# Designing a minibinder for a SWIM-type domain protein

The target is a SWIM-type domain-containing protein from Thermoprotei, possibly one domain of a longer chain. Its binding site spans helices, strands and loops, with hydrophobic patches bordered by charged side chains. The starting binder has 73 residues, forming two helices and an acidic tail.

Target sequence: MSVEETMNYVLKIPWHDIERNLISRVQLKKIIKLRIILDKREINYPIYFYVGEKRDHVMIPYVFCSCKNFTIRVMSKKKKPSCKHLIMLRLALDKSMYREIYIDDLTLLKKIINEIIRIGLSPTLRKLLYISRNRRYERGRTDGA

Starting binder: PPSPRERAFAKAQRELNRILERLLSKVESSDGSEDEKEKERKEKKELLEILKEVVERFARRYLRNFDDDDDDD

Every structure and outcome here is a computer prediction of the interface, with no laboratory measurement behind it. Each variant is compared with the parent, the best design so far, and every change is made in the binder.

## D72G

What happens when Asp72, a tail residue with no lasting hold on the target, becomes glycine?

The change is computed to be neutral, and the starting design remains the parent. Glycine makes no lasting contact either, so there seems little here to gain or lose.

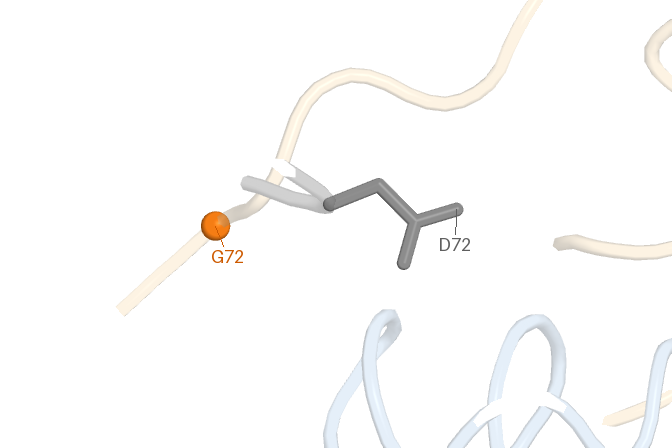
D72G, with the old binder overlaid on the new pose and no target residue near enough to draw; close-ups show old side chains in gray, new ones in orange and target residues in blue. These views use one predicted model apiece and draw its polar contacts as dashes; the discussion ignores those that don't recur across predictions.

## L16V

Leu16, in the first helix, rests against target Val3, Val63 and Phe64. How does valine fare there?

It is computed to be favorable, and this variant becomes the parent. Val16 keeps the same partners. A few contacts elsewhere fade, but binder Ile19 reaches target Val63, while binder Leu20 and Leu23 engage target Tyr45. The smaller side chain may let the helix settle more closely.

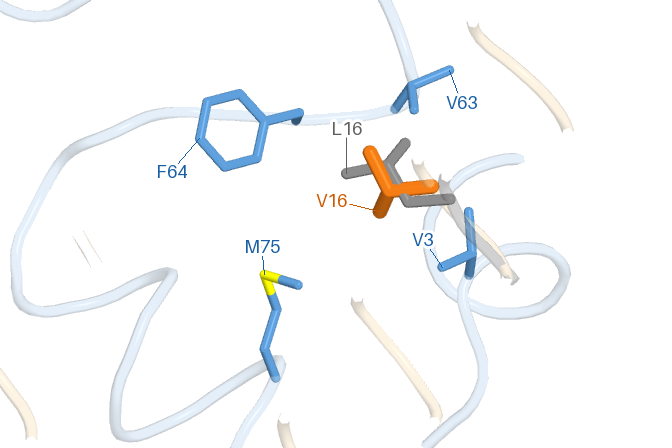
L16V with target Val3, Val63, Phe64 and Met75.

## L63M

Leu63, ending the second helix, grazes target Thr71 and Ser76. What does methionine do?

The computed effect is negligible, so leucine stays. Met63 leans on target Ser76, while binder Arg5 loses its backbone hydrogen bond to that residue. A similarly long, nonpolar side chain seems an adequate substitute.

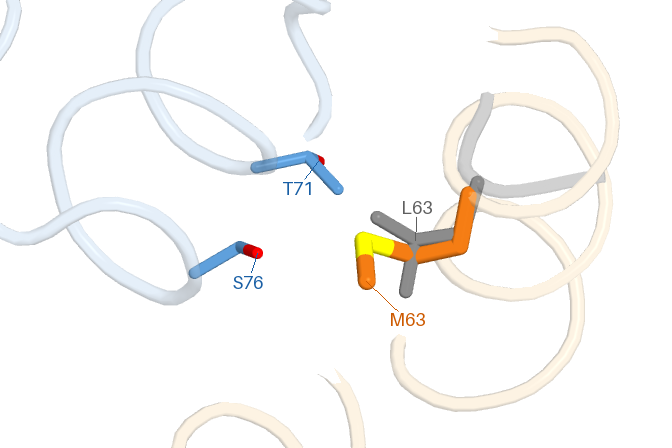
L63M with target Thr71 and Ser76.

## E46P

Glu46, in the second helix, lies against target Leu106 and forms a salt bridge with target Lys110. What follows if it becomes proline?

The result is computed to be strongly unfavorable, and the parent stands. No reliable binding arrangement emerges. Proline removes the charge and lacks the backbone hydrogen that a helix needs, so it probably disturbs both contact and fold.

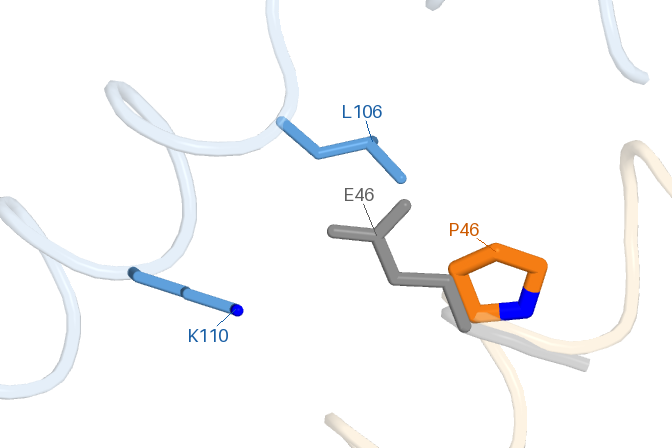
E46P with target Leu106 and Lys110.

## E40L

Glu40, early in the second helix, forms a salt bridge with target Arg41. How does leucine compare?

Leucine is computed to be highly unfavorable and is dropped. The binder's placement becomes uncertain, plausibly because a hydrocarbon side chain cannot balance the arginine's charge.

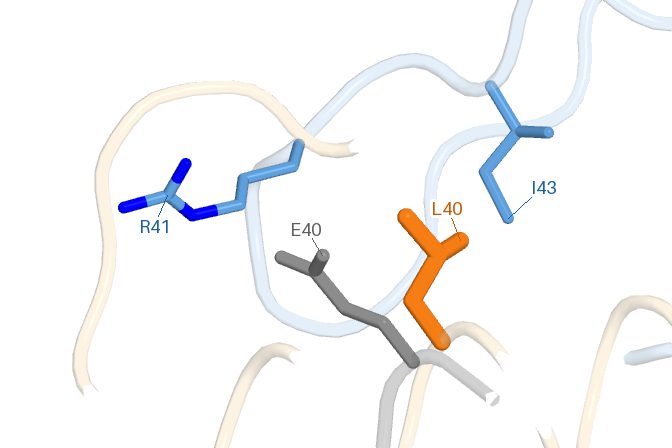
E40L with target Arg41 and Ile43.

## F66D

Phe66, at the start of the tail, only brushes target Ile72. What comes of putting aspartate there?

This change is computed to be favorable and joins L16V in the new parent. Asp66 has no persistent partner, so contacts do not explain the gain. Replacing a poorly buried ring with an acid may suit the nearby basic surface.

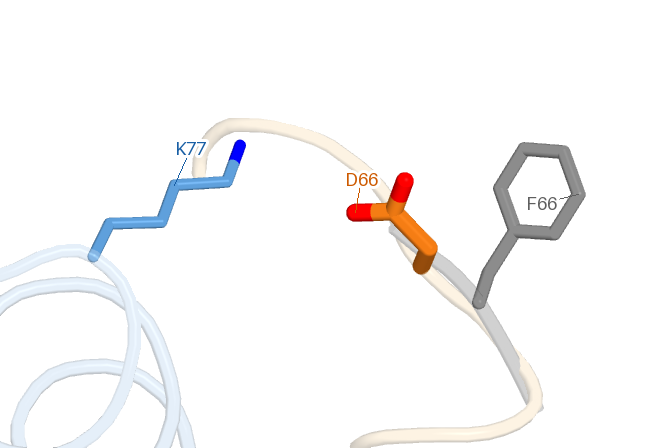
F66D with target Lys77.

## A8V, E46Q and F58Y

Ala8, in the first helix, skims target Met75, Ser76 and Lys78. In the second, Glu46 touches target Leu106, and Phe58 meets target Ser66, Ile116 and Ile117. How do valine, glutamine and tyrosine, respectively, perform together?

The set is computed to be very unfavorable, and none is kept. Val8 presses on target Ser76 and Lys78, Gln46 retains Leu106, and Tyr58 loses Ile116. Binder Arg5 also loses its hydrogen bond to target Ser76. Added bulk or lost charge could be responsible, but no single change can be blamed.

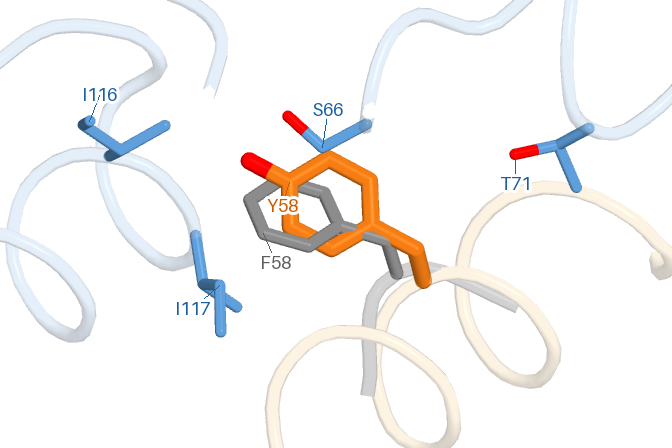
F58Y with target Ser66, Thr71, Ile116 and Ile117.

## K39E

Lys39, in the second helix, pairs with target Asp39 but also sits near the positive target Arg41. What does reversing its charge do?

Here the reversal is computed to be strongly unfavorable, so lysine remains. Glu39 finds no stable partner, although binder Val27 gains contact with target Asn44. Losing the salt bridge and facing another acid probably costs this particular parent.

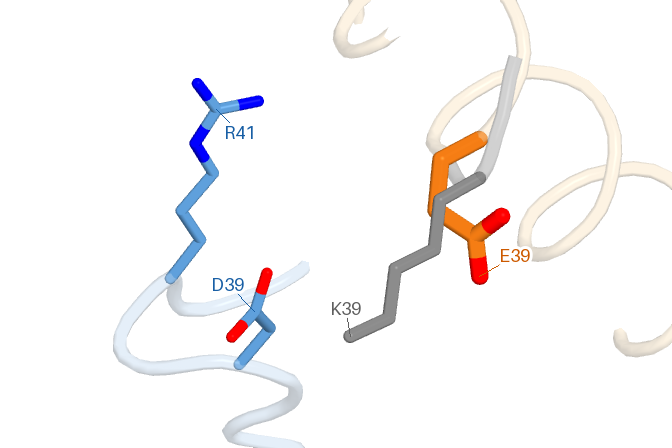
K39E with target Asp39 and Arg41.

## V27L

Val27, in the loop between the helices, sits against target Tyr45. What is the effect of leucine?

It is computed to be unfavorable by a wide margin and is discarded. Leu27 meets target Asn44 instead. Binder Leu20 and Leu23 lose target Tyr45, and binder Val16 loses target Phe64, suggesting that the longer side chain displaces the first helix.

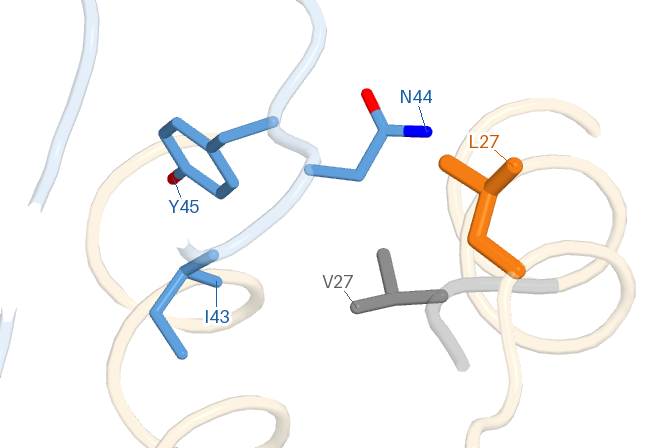
V27L with target Ile43, Asn44 and Tyr45.

## L47F

Leu47, in the second helix, nestles among target Ile36, Tyr45 and Leu106. How does phenylalanine fare in that pocket?

The swap is computed to be highly unfavorable, and the parent is retained. Phe47 keeps target Tyr45 but trades the others for Ile47 and Leu109. The first helix loses the same contacts as with V27L, so the rigid ring may be wedging the binder out of position.

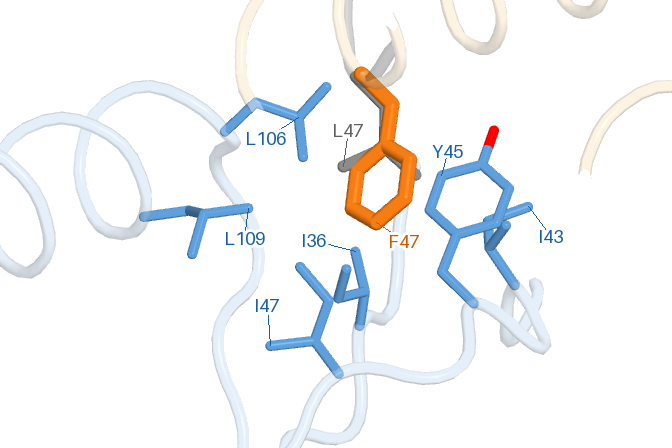
L47F with target Ile36, Ile43, Tyr45, Ile47, Leu106 and Leu109.

## K39W, I50W and F58M

Along the second helix, Lys39 pairs with target Asp39, Ile50 lies against target Leu109 and Lys110, and Phe58 touches target Ser66, Ile116 and Ile117. What if the first two become tryptophan and the third methionine?

Together they are computed to be severely unfavorable, and all are dropped. The prediction settles on no trustworthy arrangement. Crowding by the large rings is plausible, though the individual effects cannot be separated.

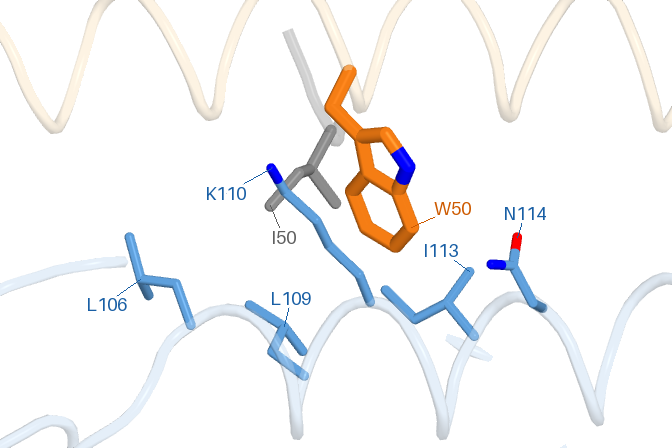
I50W with target Leu106, Leu109, Lys110, Ile113 and Asn114.

## R57E

Arg57, in the second helix, hydrogen-bonds to target Asn114 and rests on target Ile117. How does glutamate compare?

The change is computed to make little difference, so arginine stays. Glu57 loses the hydrogen bond but still touches target Ile117, suggesting that the side chain's carbon stem matters more than its charge.

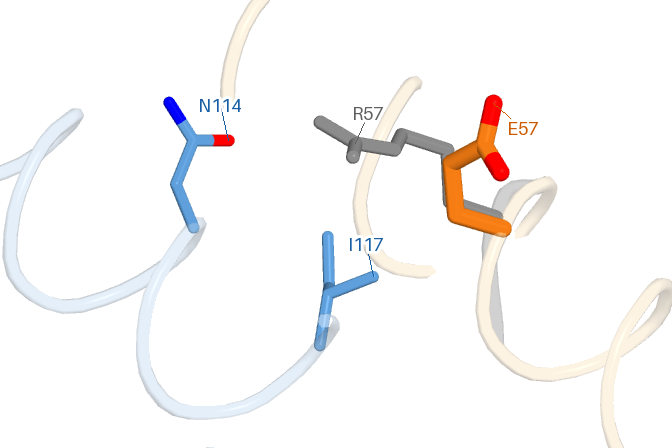
R57E with target Asn114 and Ile117.

## E46D

Glu46 lies against target Leu106 in the current parent. What happens with aspartate, one carbon shorter?

Shortening it is computed to be very unfavorable, and glutamate stays. Asp46 scarcely reaches target Leu106. Despite some gains elsewhere, the first helix loses contacts with target Tyr45, Val63 and Phe64. Charge alone seems insufficient: reach probably matters, and aspartate, like proline, supports helices less well than glutamate.

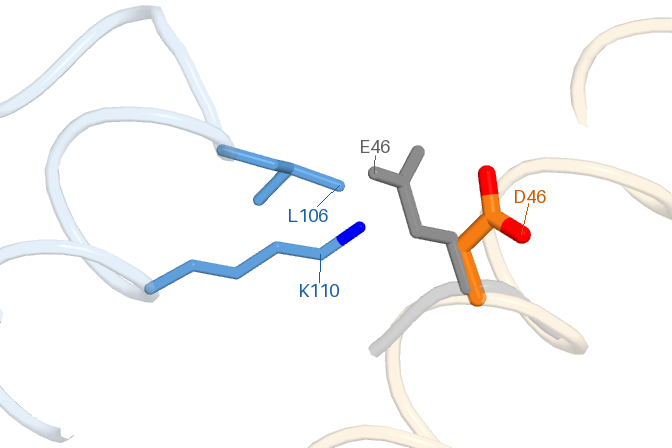
E46D with target Leu106 and Lys110.

## L63V

Leu63 now lightly touches target Ile72 and Ser76. What does valine do here?

The computed outcome is strongly unfavorable, leaving the parent in place. Val63 makes no sustained contact. Since methionine is tolerated, the position may need length, although such light contacts hardly explain so large a loss.

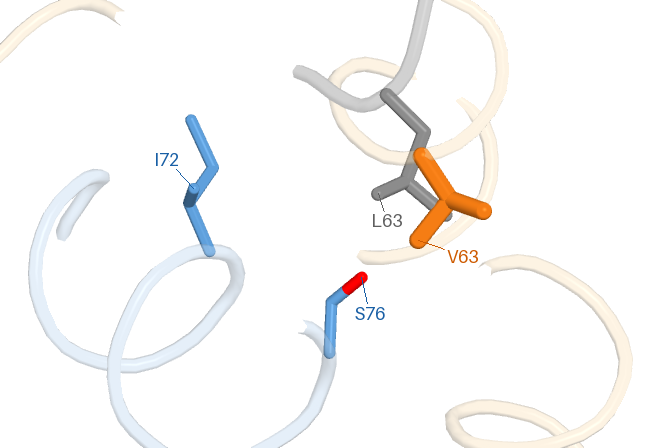
L63V with target Ile72 and Ser76.

## L63A

And if Leu63, with its light touch on target Ile72 and Ser76, becomes alanine?

Alanine too is computed to be highly unfavorable and is not kept. It falls short of the target, and binder Arg5, Val16 and Leu20 each lose a contact. Because alanine suits helices well, insufficient reach is the likelier explanation shared with valine.

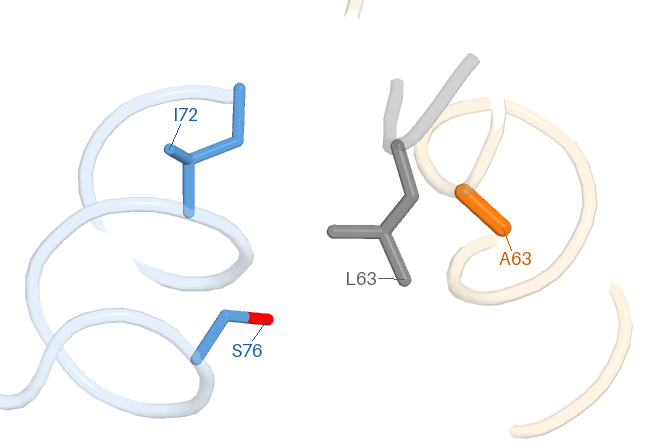
L63A with target Ile72 and Ser76.

## F58V, N65D and D69G

Phe58 contacts target Ser66, Ile116 and Ile117, while in the tail Asn65 grazes target Lys68 and Asp69 grazes target Arg73. What do valine, aspartate and glycine, respectively, do together?

The combination is computed to be favorable, and all three enter the parent. Val58 meets target Phe64, Ser66 and Thr71, while binder Arg61 settles against target Ile117. Asp65 has no regular partner, but binder Gly69 and Asp68 form backbone hydrogen bonds to target Asn69 and Arg73, respectively. Closer helix packing or a more flexible tail may help, though neither is tested alone.

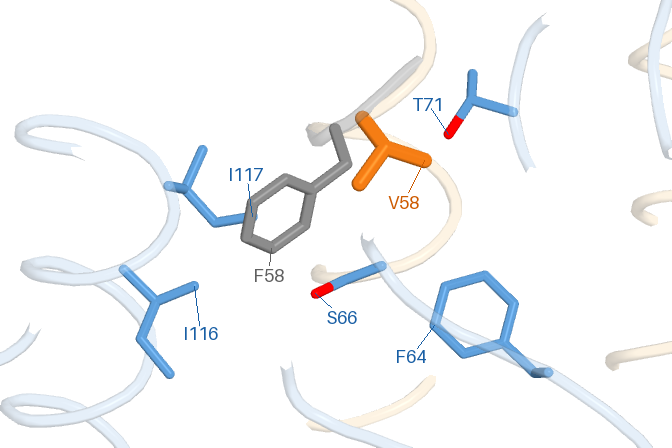
F58V with target Phe64, Ser66, Thr71, Ile116 and Ile117.

## A12S, L23Q and K39E

In the first helix, Ala12 touches target Met75 and Leu23 touches target Tyr45, while in the second, Lys39 pairs with target Asp39. How do serine, glutamine and glutamate, respectively, fare as a set?

They are computed to be about neutral and are not carried forward. Ser12 and Gln23 keep their partners and add hydrogen bonds to them. Glu39 just brushes target Arg41, and binder Leu47 loses target Tyr45 and Leu106. The earlier cost of K39E thus appears to depend on context, with either the new parent or the accompanying changes offsetting it.

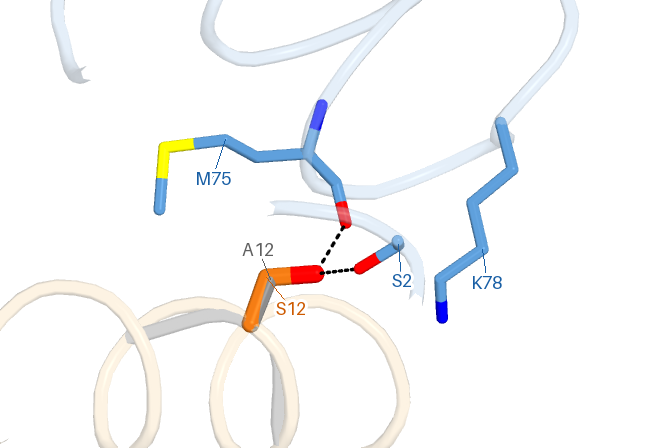
A12S in the combined variant, with target Ser2, Met75 and Lys78.

## A12S

What does serine do on its own in place of Ala12, which rests on target Met75?

The computed effect is again neutral, so alanine stays. Ser12 keeps the contact and hydrogen-bonds to the backbone of target Met75. That bond may only repay the cost of taking the hydroxyl out of water.

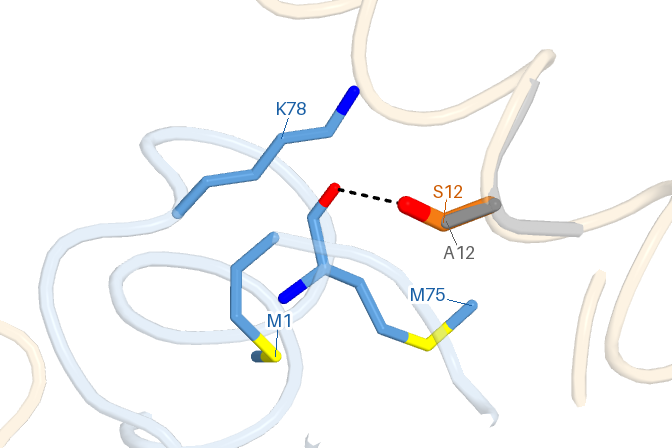
A12S alone, with target Met1, Met75 and Lys78.

## F9L

Phe9, in the first helix, covers target Thr71, Met75 and Ser76. How does leucine compare?

It is computed to be neither favorable nor unfavorable, and the parent is unchanged. Leu9 keeps the same partners, with some reshuffling nearby. Hydrophobic coverage appears sufficient without an aromatic ring.

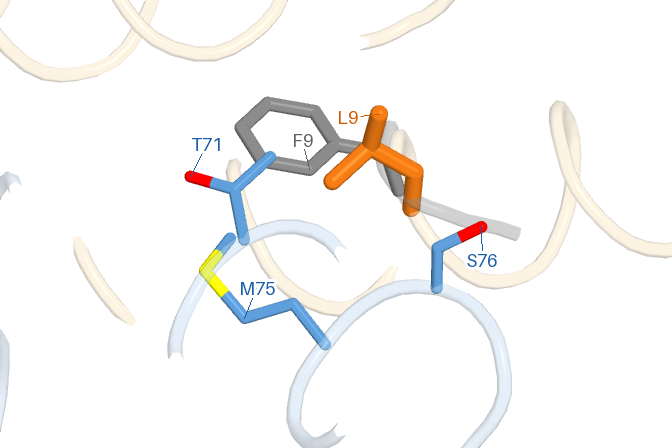
F9L with target Thr71, Met75 and Ser76.

## The final design

The best design carries L16V, F58V, N65D, F66D and D69G. It is computed to be far more favorable than the start, with a confidently predicted interface.

Final binder: PPSPRERAFAKAQREVNRILERLLSKVESSDGSEDEKEKERKEKKELLEILKEVVERVARRYLRDDDDGDDDD

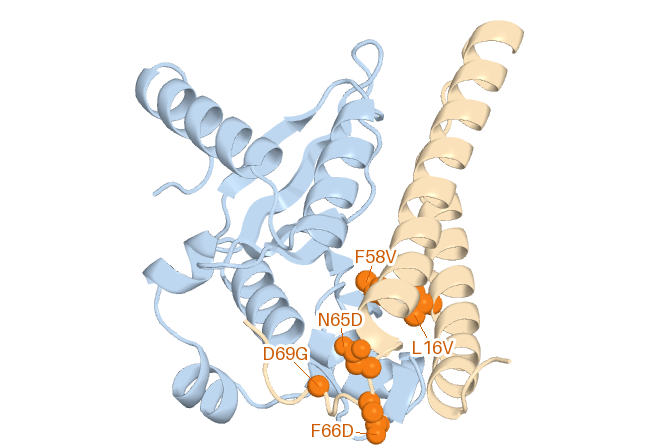
The whole final complex, with the target in pale blue, the binder in pale orange and side chains that differ from the start as orange spheres.

## What this target wants from a binder

The predictions favor a hydrophobic face with carefully sized side chains. That means valine at binder position 16, against target Val3, Val63 and Phe64, and valine at 27 and leucine at 47 around target Tyr45. Binder Ile19, Leu20, Ile50, Leu51 and Val54 fill out this face. Position 63 does best with a long nonpolar side chain, leucine or methionine, near target Ile72 and Ser76. Valine at 58 is supported only in combination with the tail changes N65D and D69G.

At the edges, the predictions favor binder Glu40 facing target Arg41, and Glu46 reaching target Leu106 and Lys110. Lysine is the safer choice at 39, opposite target Asp39. Aspartate is preferred to phenylalanine at 66, in an acidic tail modelled along target Lys68 and Arg73. Positions 9, 12 and 57 tolerate the substitutions tried.

The predictions argue against extra bulk at 27 or 47, short side chains at 63, leucine at 40, and proline or aspartate at 46. An added hydrogen bond, as at position 12, does not by itself improve predicted binding.